# Nanobody substitutions against a Collinsella LytTR-type domain

The target is an HTH LytTR-type domain-containing protein from Collinsella.

Target sequence: MAQKHLTVQSGNALICLPLESIRYLESRRHYLIVHARCGTFRIRGKISEYAERLVCAGFVRTHRCYLVRIASDVKIRTVEVELADGTRIPVGRSYRETLLQVNS

Starting nanobody, numbered sequentially like the target: QVQLQESGGGLVQAGGSLRLSCAASGNSIAENNMGWYRQAPGKEREFVAAILIGGITQYADSVKGRFTISRDNAKNTVYLQMNSLKPEDTAVYYCASGDGDYWGQGTQVTVSS

Here is the predicted structure of the unmutated complex.
Amino acid sequence: MAQKHLTVQSGNALICLPLESIRYLESRRHYLIVHARCGTFRIRGKISEYAERLVCAGFVRTHRCYLVRIASDVKIRTVEVELADGTRIPVGRSYRETLLQVNS
Amino acid sequence: QVQLQESGGGLVQAGGSLRLSCAASGNSIAENNMGWYRQAPGKEREFVAAILIGGITQYADSVKGRFTISRDNAKNTVYLQMNSLKPEDTAVYYCASGDGDYWGQGTQVTVSS
């Protein structure tokens, strides 16, 4: 079913990233950037497919280009989410309905 | 240890409704992300709906607007309200807890035309 880790390549090594260590995924034209506590990594794939794979691990699509792990220390605002380290990730207009269901 | 028990499946005509239940024991559903998946014969298991710790819900495009996930923390139970059912919704439906570490046995939903 859902993975507890995401395997990424770093140079010649494969690294198993715990999903809880991943802050967000960012879509680029030809790859995704995995933003984790230990660093950033590039992976291939469509952000929509990862959104479905990682939903039970707490990842929520906030924007066409962003998939964010919503933890208790994440602040959800109307046009952005703020991560624990102060990083601000946009919330696209079409994604606000999902995020506005928090605490209901 | 965590146990999940699905119920509420059955045979229903197209256009009908069913409500699935997932009773959990050994953990608190309020402290875990909870989800529903389904698997039709000969197909891979697919995501249906999830309710996250903070209350955020997510749905597969194929069920959006027809299915509603909810929970009752006092009963430690997750629900899937399925409306406007179609034959393509026929599958075994599974409840999942946490990062998918725990699964129920599944409940069969069959939608006849």

Every structure and effect described here comes from prediction, and no binding has been measured.

## The CDR loops

The first mutant changes aspartate 99 to tyrosine in the binder's CDR3, which is predicted to be tolerated but brings no gain. Neither it nor the starting nanobody settles reliably on the target, so there are no contacts to compare. The starting design remains the baseline.

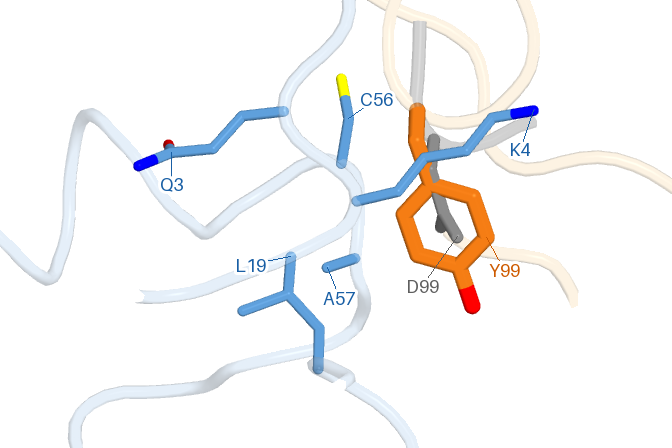
Aspartate 99 to tyrosine beside target Gln3, Lys4, Leu19, Cys56 and Ala57, with the old side chain gray, the new one orange and target residues blue. The close-ups each come from a single predicted structure, whose polar contacts are dashed; the discussion ignores those that don't recur across predictions.

With isoleucine 56 changed to phenylalanine in CDR2, computed binding goes down. The side chain stays hydrophobic while becoming larger and flatter, but the placement of the binder is still too uncertain to explain the loss. Ile56 stays.

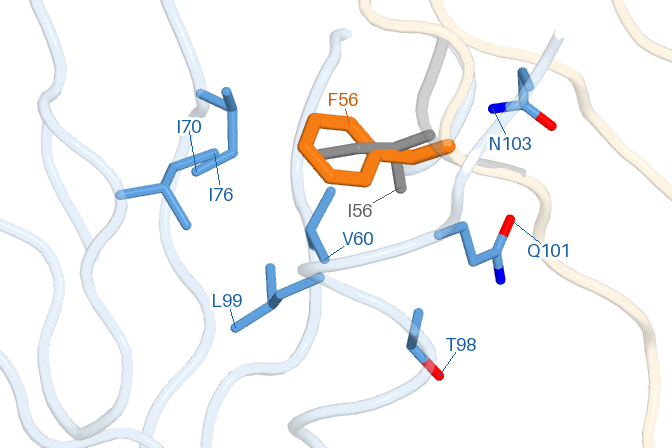
Isoleucine 56 to phenylalanine, with target Val60, Ile70, Ile76, Thr98 and Leu99.

Asparagine 33 to glycine in CDR1, glutamine 58 to leucine in CDR2 and glycine 98 to aspartate in CDR3 are together predicted to be harmful. Again no dependable complex emerges, and the cost cannot be assigned to any one substitution. The set is discarded.

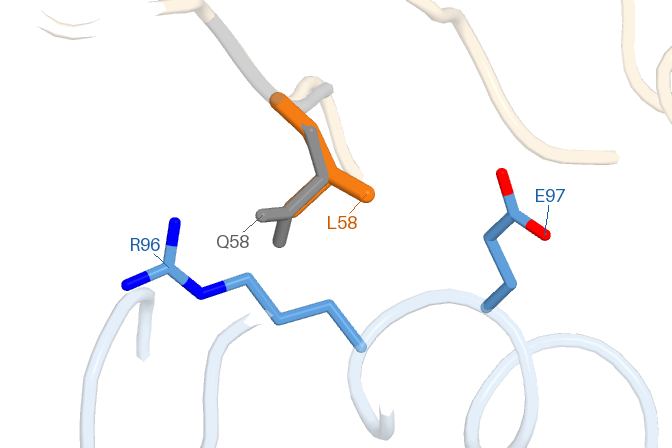
Glutamine 58 to leucine near target Arg96 and Glu97, with the old binder laid onto the new pose.

Another mutant combines glycine 35 to tyrosine in CDR1, threonine 57 to asparagine in CDR2 and aspartate 101 to tyrosine in CDR3. The modelled interaction gets weaker. Two aromatic rings are added and a charge removed, yet the binder finds no definite position, and the baseline is unchanged.

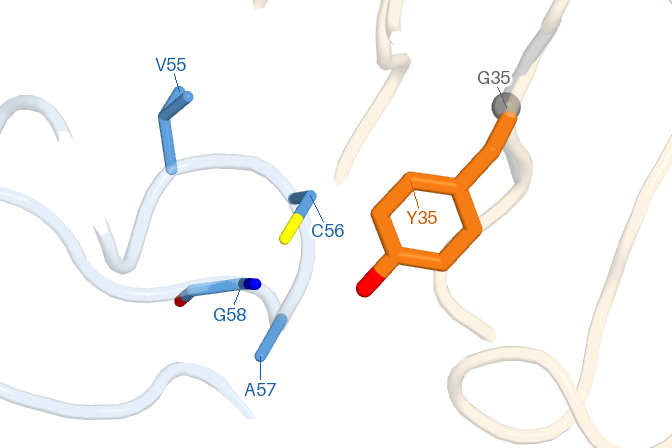
Glycine 35 to tyrosine near target Val55, Cys56, Ala57 and Gly58, with the old binder laid onto the new pose.

## Around CDR2

Threonine 57 to arginine, alone in CDR2, is predicted to be advantageous. The binder now adopts a credible position, with Arg57 grazing Thr98, Gln101 and Val102 in the target's C-terminal helix and Ser104 just beyond it. A long, flexible side chain with several hydrogen-bond donors plausibly suits this partly polar surface, although such light contacts do not fully explain the gain. This mutant becomes the baseline.

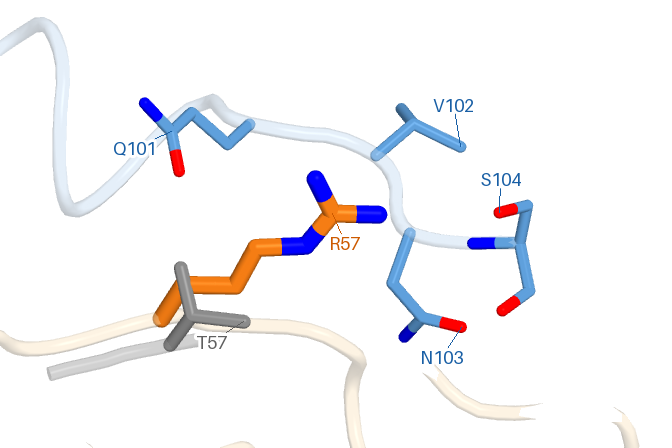
Threonine 57 to arginine, with target Gln101, Val102, Asn103 and Ser104.

When glutamine 58 to leucine in CDR2 is paired with glycine 100 to leucine in CDR3, the modelled interface improves greatly. Gln58 lay against target Val55 and Val60 and hydrogen-bonded to the backbone of target Phe59, whereas Leu58 keeps only the Val60 contact. Position 100 has no persistent partner before or after. Elsewhere, binder Tyr37 gains a hydrogen bond to the backbone of target Glu52, while binder Leu52 loses its packing with target Gly58, and binder Ile56 with target Val60 and Thr98.

Leucine is a reasonable match for a valine-rich surface, but these contacts do not account for so large a gain, and neither substitution can be credited separately. Both enter the baseline.

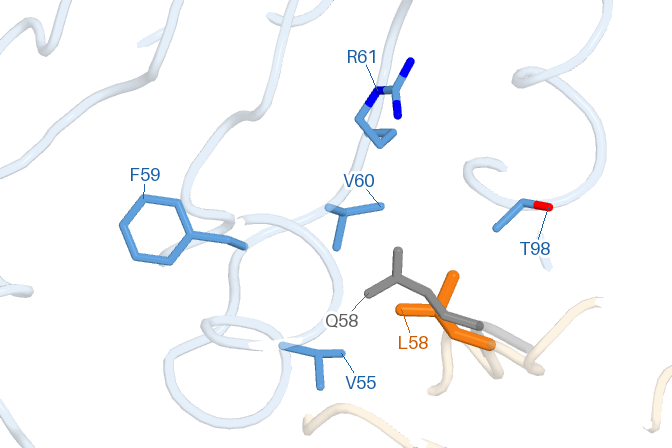
Glutamine 58 to leucine, with target Val55, Phe59, Val60, Arg61 and Thr98.

Glycine 35 to alanine in CDR1, with leucine 52 to phenylalanine and arginine 57 to proline in CDR2, is predicted to be severely damaging. In the baseline, Gly35 brushes target Cys56, Leu52 lies lightly against target Val55 and Val60, and the backbone of Arg57 hydrogen-bonds to target Gln101. The mutant has no reliable placement. Proline restricts the backbone and lacks an amide hydrogen, which could disturb that bond, while the other substitutions may crowd the interface. All three are dropped.

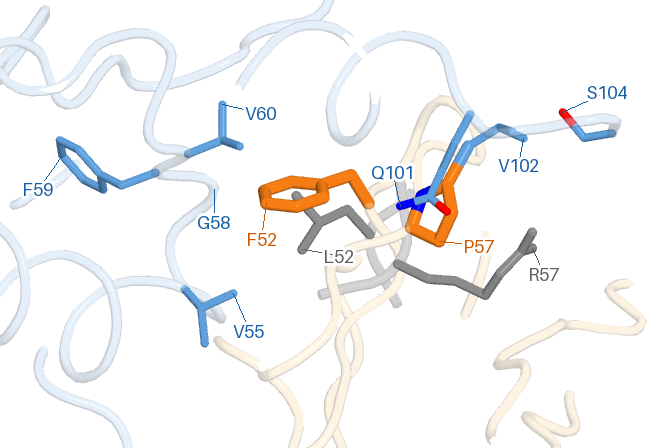
Leucine 52 to phenylalanine and arginine 57 to proline, with target Val55, Gly58, Val60 and Gln101.

## CDR3 and the neighbouring loops

Aspartate 99 to tyrosine is now made in CDR3 of the current baseline, and computed binding goes down. Asp99 only skims target Lys4. Tyr99 reaches target Ala2, Gln3, Leu19 and Ala57, and binder Leu100 comes to rest on target Cys56. The added contacts do not explain the decline, and they show that a more extensive interface need not be a more favorable one. The baseline keeps Asp99.

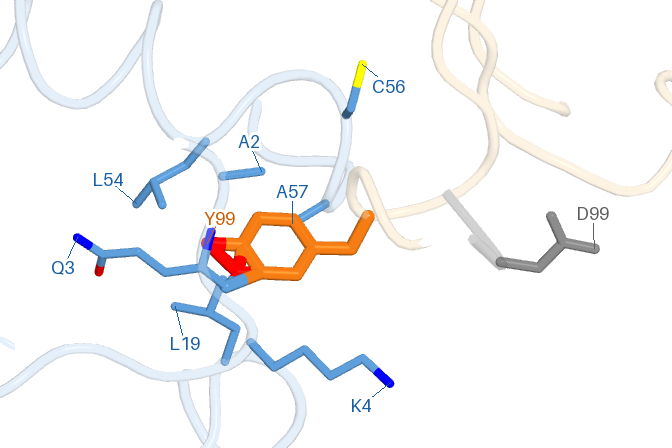
Aspartate 99 to tyrosine among target Ala2, Gln3, Lys4, Leu19 and Ala57, with the old binder laid onto the new pose.

The next mutant carries glycine 35 to aspartate in CDR1, plus serine 97 to asparagine and glycine 98 to asparagine in CDR3. Its modelled interface deteriorates sharply. Both glycines sat at the edge of contact with target Cys56, while Ser97 had no lasting partner, and the binder's position now becomes uncertain. Polar side chains may not fit where the glycines let the target approach, particularly if a charge is buried. The mutant is set aside.

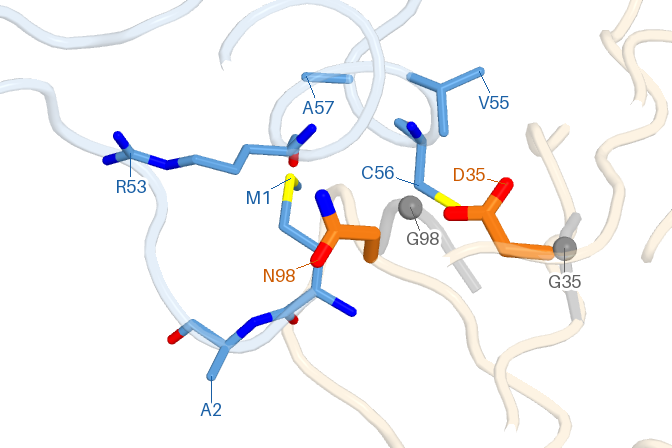
Glycine 98 to asparagine and glycine 35 to aspartate near target Val55, Cys56 and Ala57, with the mutant laid onto the earlier design's pose.

Glycine 54 to asparagine and glycine 55 to asparagine in CDR2, joined by aspartate 99 to tyrosine in CDR3, are predicted to be helpful. Gly54 only approached target Asn103, but Asn54 rests on target Val102. Gly55 skimmed target Gln101, Asn103 and Ser104, and Asn55 retains just a faint contact with Gln101. Tyr99 forms a main-chain hydrogen bond with the backbone of target Gln3 and lies against target Lys4, Leu19 and Ala57. Binder Leu100 again meets target Cys56, while binder Tyr37 loses its bond to target Glu52.

Because Tyr99 alone was unfavorable on this baseline, the gain appears to need one or both asparagines. They may steady CDR2 against the target's helix in a way that also suits CDR3. All three substitutions are carried forward.

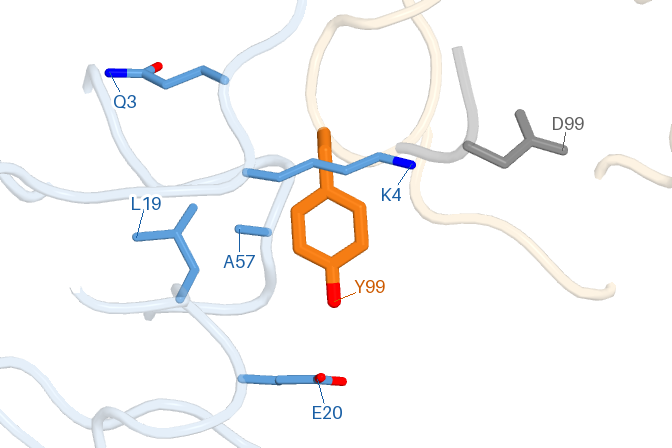
Aspartate 99 to tyrosine among target Gln3, Lys4, Leu19, Glu20 and Ala57, with the old binder laid onto the new pose.

Changing leucine 58 to arginine in CDR2, along with leucine 100 to valine and aspartate 101 to phenylalanine in CDR3, makes the modelled interaction much weaker. In the baseline, Leu58 covers target Val55 and Val60, Leu100 meets target Cys56, and Asp101 forms a salt bridge with target Lys4. No trustworthy arrangement survives in the mutant. A charge beside the valines, a shorter reach toward the cysteine and a bulky ring by the lysine could each contribute. None is retained.

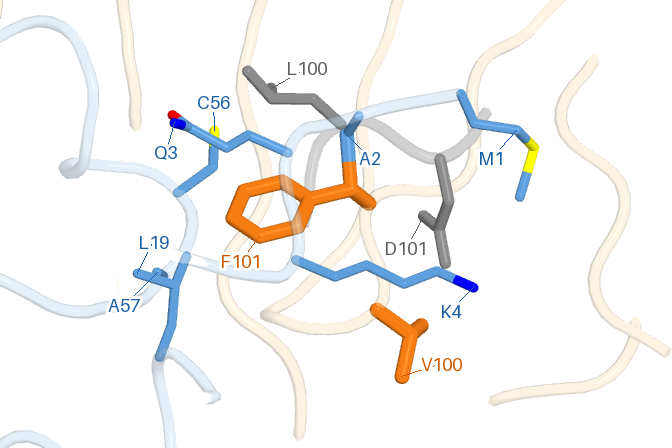
Aspartate 101 to phenylalanine and leucine 100 to valine, with target Lys4, Leu19, Cys56 and Ala57.

## The surface around target Val55 and Cys56

Asparagine 33 to tyrosine in CDR1, leucine 52 to phenylalanine in CDR2 and glycine 98 to asparagine in CDR3 send computed binding far down. Asn33 lay against target Cys56 and hydrogen-bonded to its backbone. Leu52 lightly met target Val55, Gly58 and Val60, and Gly98 grazed target Cys56 and Ala57. Enlarging all three around one short stretch may leave too little room, and the binder no longer docks convincingly. The baseline stands.

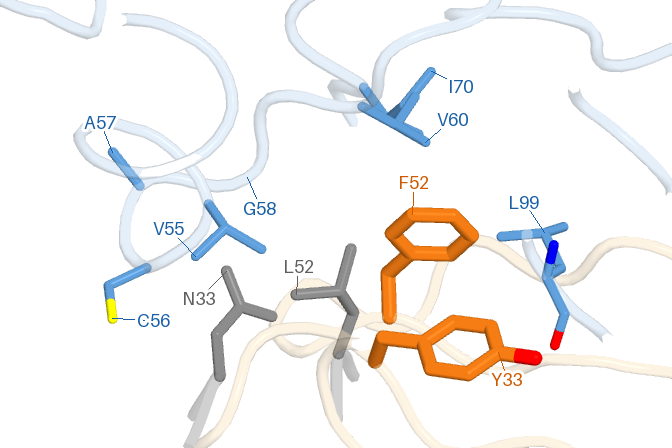
Leucine 52 to phenylalanine and asparagine 33 to tyrosine, with target Val55, Cys56, Gly58, Val60 and Ile70.

Alanine 50 to isoleucine in CDR2 is predicted to be harmless, leaving computed binding about level. Ala50 contacts target Val55, and the larger isoleucine extends to target Cys56 as well. However, binder Asn33 and Tyr37 stop packing against that cysteine, so the substitution seems to exchange one set of contacts for another. The baseline keeps Ala50.

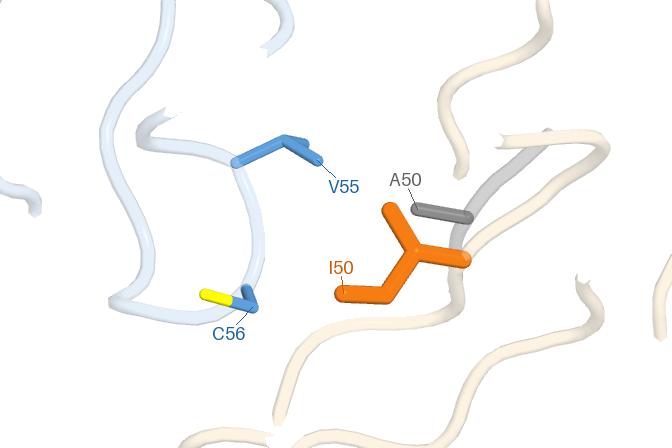
Alanine 50 to isoleucine, with target Val55 and Cys56.

A mutant with asparagine 33 to lysine in CDR1, arginine 57 to glycine in CDR2 and tyrosine 99 to valine in CDR3 is predicted to be highly damaging. The original residues hydrogen-bond to target Cys56, Gln101 and Gln3 respectively, and the complex becomes ill-defined once they are replaced. Glycine and valine could still form backbone bonds, but glycine may loosen CDR2, and valine offers less surface to target Leu19 and Ala57. Lysine also brings a charge near a largely nonpolar patch. The set is rejected.

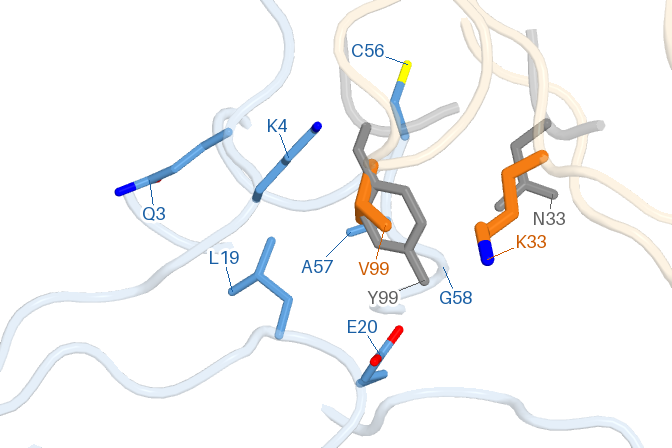
Tyrosine 99 to valine and asparagine 33 to lysine, with target Gln3, Lys4, Leu19, Cys56 and Ala57.

With asparagine 33 to histidine in CDR1, alanine 50 to isoleucine in CDR2 and aspartate 101 to threonine in CDR3, the modelled interface improves. Position 33 leaves target Cys56, and His33 instead lies against target Gly58 and Ile70, hydrogen-bonding to the Ile70 backbone. Ile50 spans target Val55 and Cys56. Thr101 replaces the salt bridge to target Lys4 with simple packing. Binder Leu52 gains target Ile70, and binder Ile53 gains target Ala71 and Ser72. Binder Tyr37, Phe47 and Leu58 lose their packing with target Cys56, Glu52 and Val60 respectively.

Ile50 alone made little difference, so the gain probably involves His33, Thr101 or the combination. Histidine's compact ring can both pack and hydrogen-bond, which may help extend the interface onto the target's Ile70 loop. The salt bridge appears dispensable here. This mutant becomes the baseline.

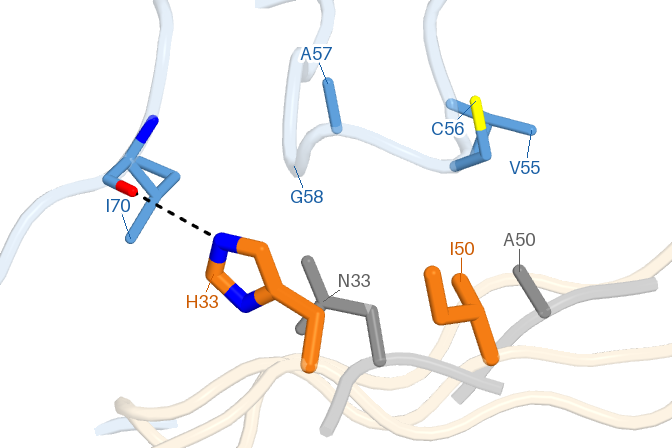
Asparagine 33 to histidine and alanine 50 to isoleucine, with target Val55, Cys56, Gly58 and Ile70.

Isoleucine 56 to alanine and leucine 58 to valine in CDR2, together with leucine 100 to aspartate in CDR3, are predicted to be very harmful. In the baseline, Ile56 sits against target Leu99 and Val102, Leu58 against target Val55, and Leu100 against target Cys56. Shortening two hydrophobic side chains and charging the third probably undermines this packing, and the binder loses its defined position. The substitutions are not kept.

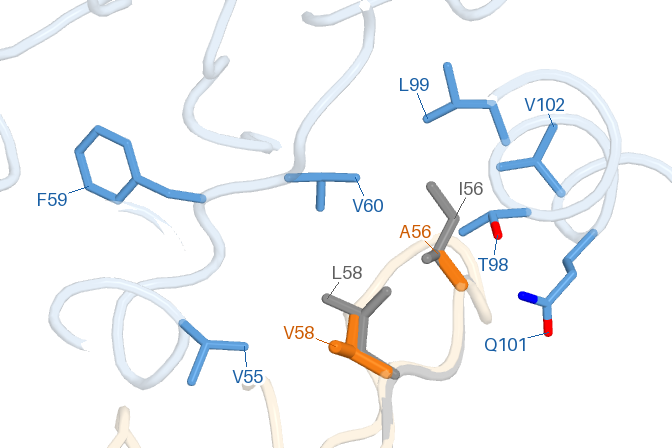
Isoleucine 56 to alanine and leucine 58 to valine near target Val55, Val60, Leu99 and Val102, with the mutant laid onto the earlier design's pose.

## The resulting interface

The best design overall is the baseline that gained His33, Ile50 and Thr101, and it also carries Asn54, Asn55, Arg57, Leu58, Tyr99 and Leu100. Its interface is confidently modelled, and its predicted binding is far better than that of the starting nanobody.

Final sequence: QVQLQESGGGLVQAGGSLRLSCAASGNSIAENHMGWYRQAPGKEREFVAIILINNIRLYADSVKGRFTISRDNAKNTVYLQMNSLKPEDTAVYYCASGYLTYWGQGTQVTVSS

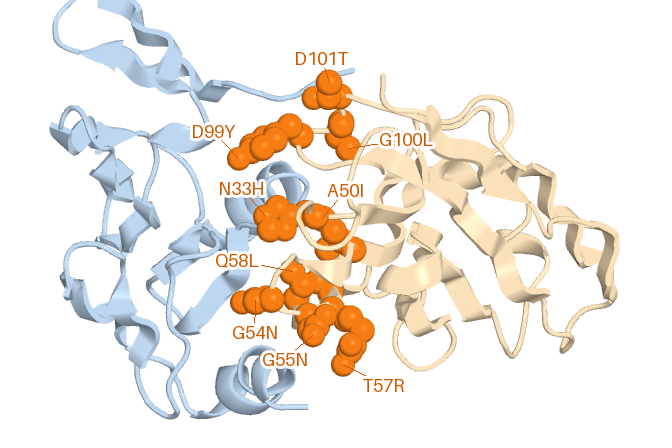
The whole final complex, with the target pale blue, the binder pale orange and side chains that differ from the start as orange spheres.

The predictions favor a hydrophobic center over target Val55 and Cys56, supplied by binder Ile50, Leu58, Leu100 and framework Phe47. Beside it, the target's loop from Ile70 to Ser72 takes a compact, hydrogen-bonding ring at binder position 33 and aliphatic side chains at 52 and 53. The target's C-terminal helix is served by Ile56 on its nonpolar residues, Asn54 against its Val102, and Arg57, which both packs against and hydrogen-bonds to its Gln101. Arg57 is the only substitution that improves computed binding on its own.

At the target's N-terminus, the predictions favor Tyr99, provided it is accompanied by the CDR2 asparagines. Its ring lies by target Leu19 and Ala57, and its backbone bonds to those of target Gln3 and Cys56. Binder Thr101 meets target Lys4 without needing a charge, and framework Arg45 rests on target Met1.

The predictions disfavor side chains at binder glycines 35 and 98, phenylalanine at 52, proline or glycine at 57, charges at 58 or 100, and shorter side chains at 56, 58, 99 or 100. These warnings all come from combined substitutions, so they are less certain for any single position.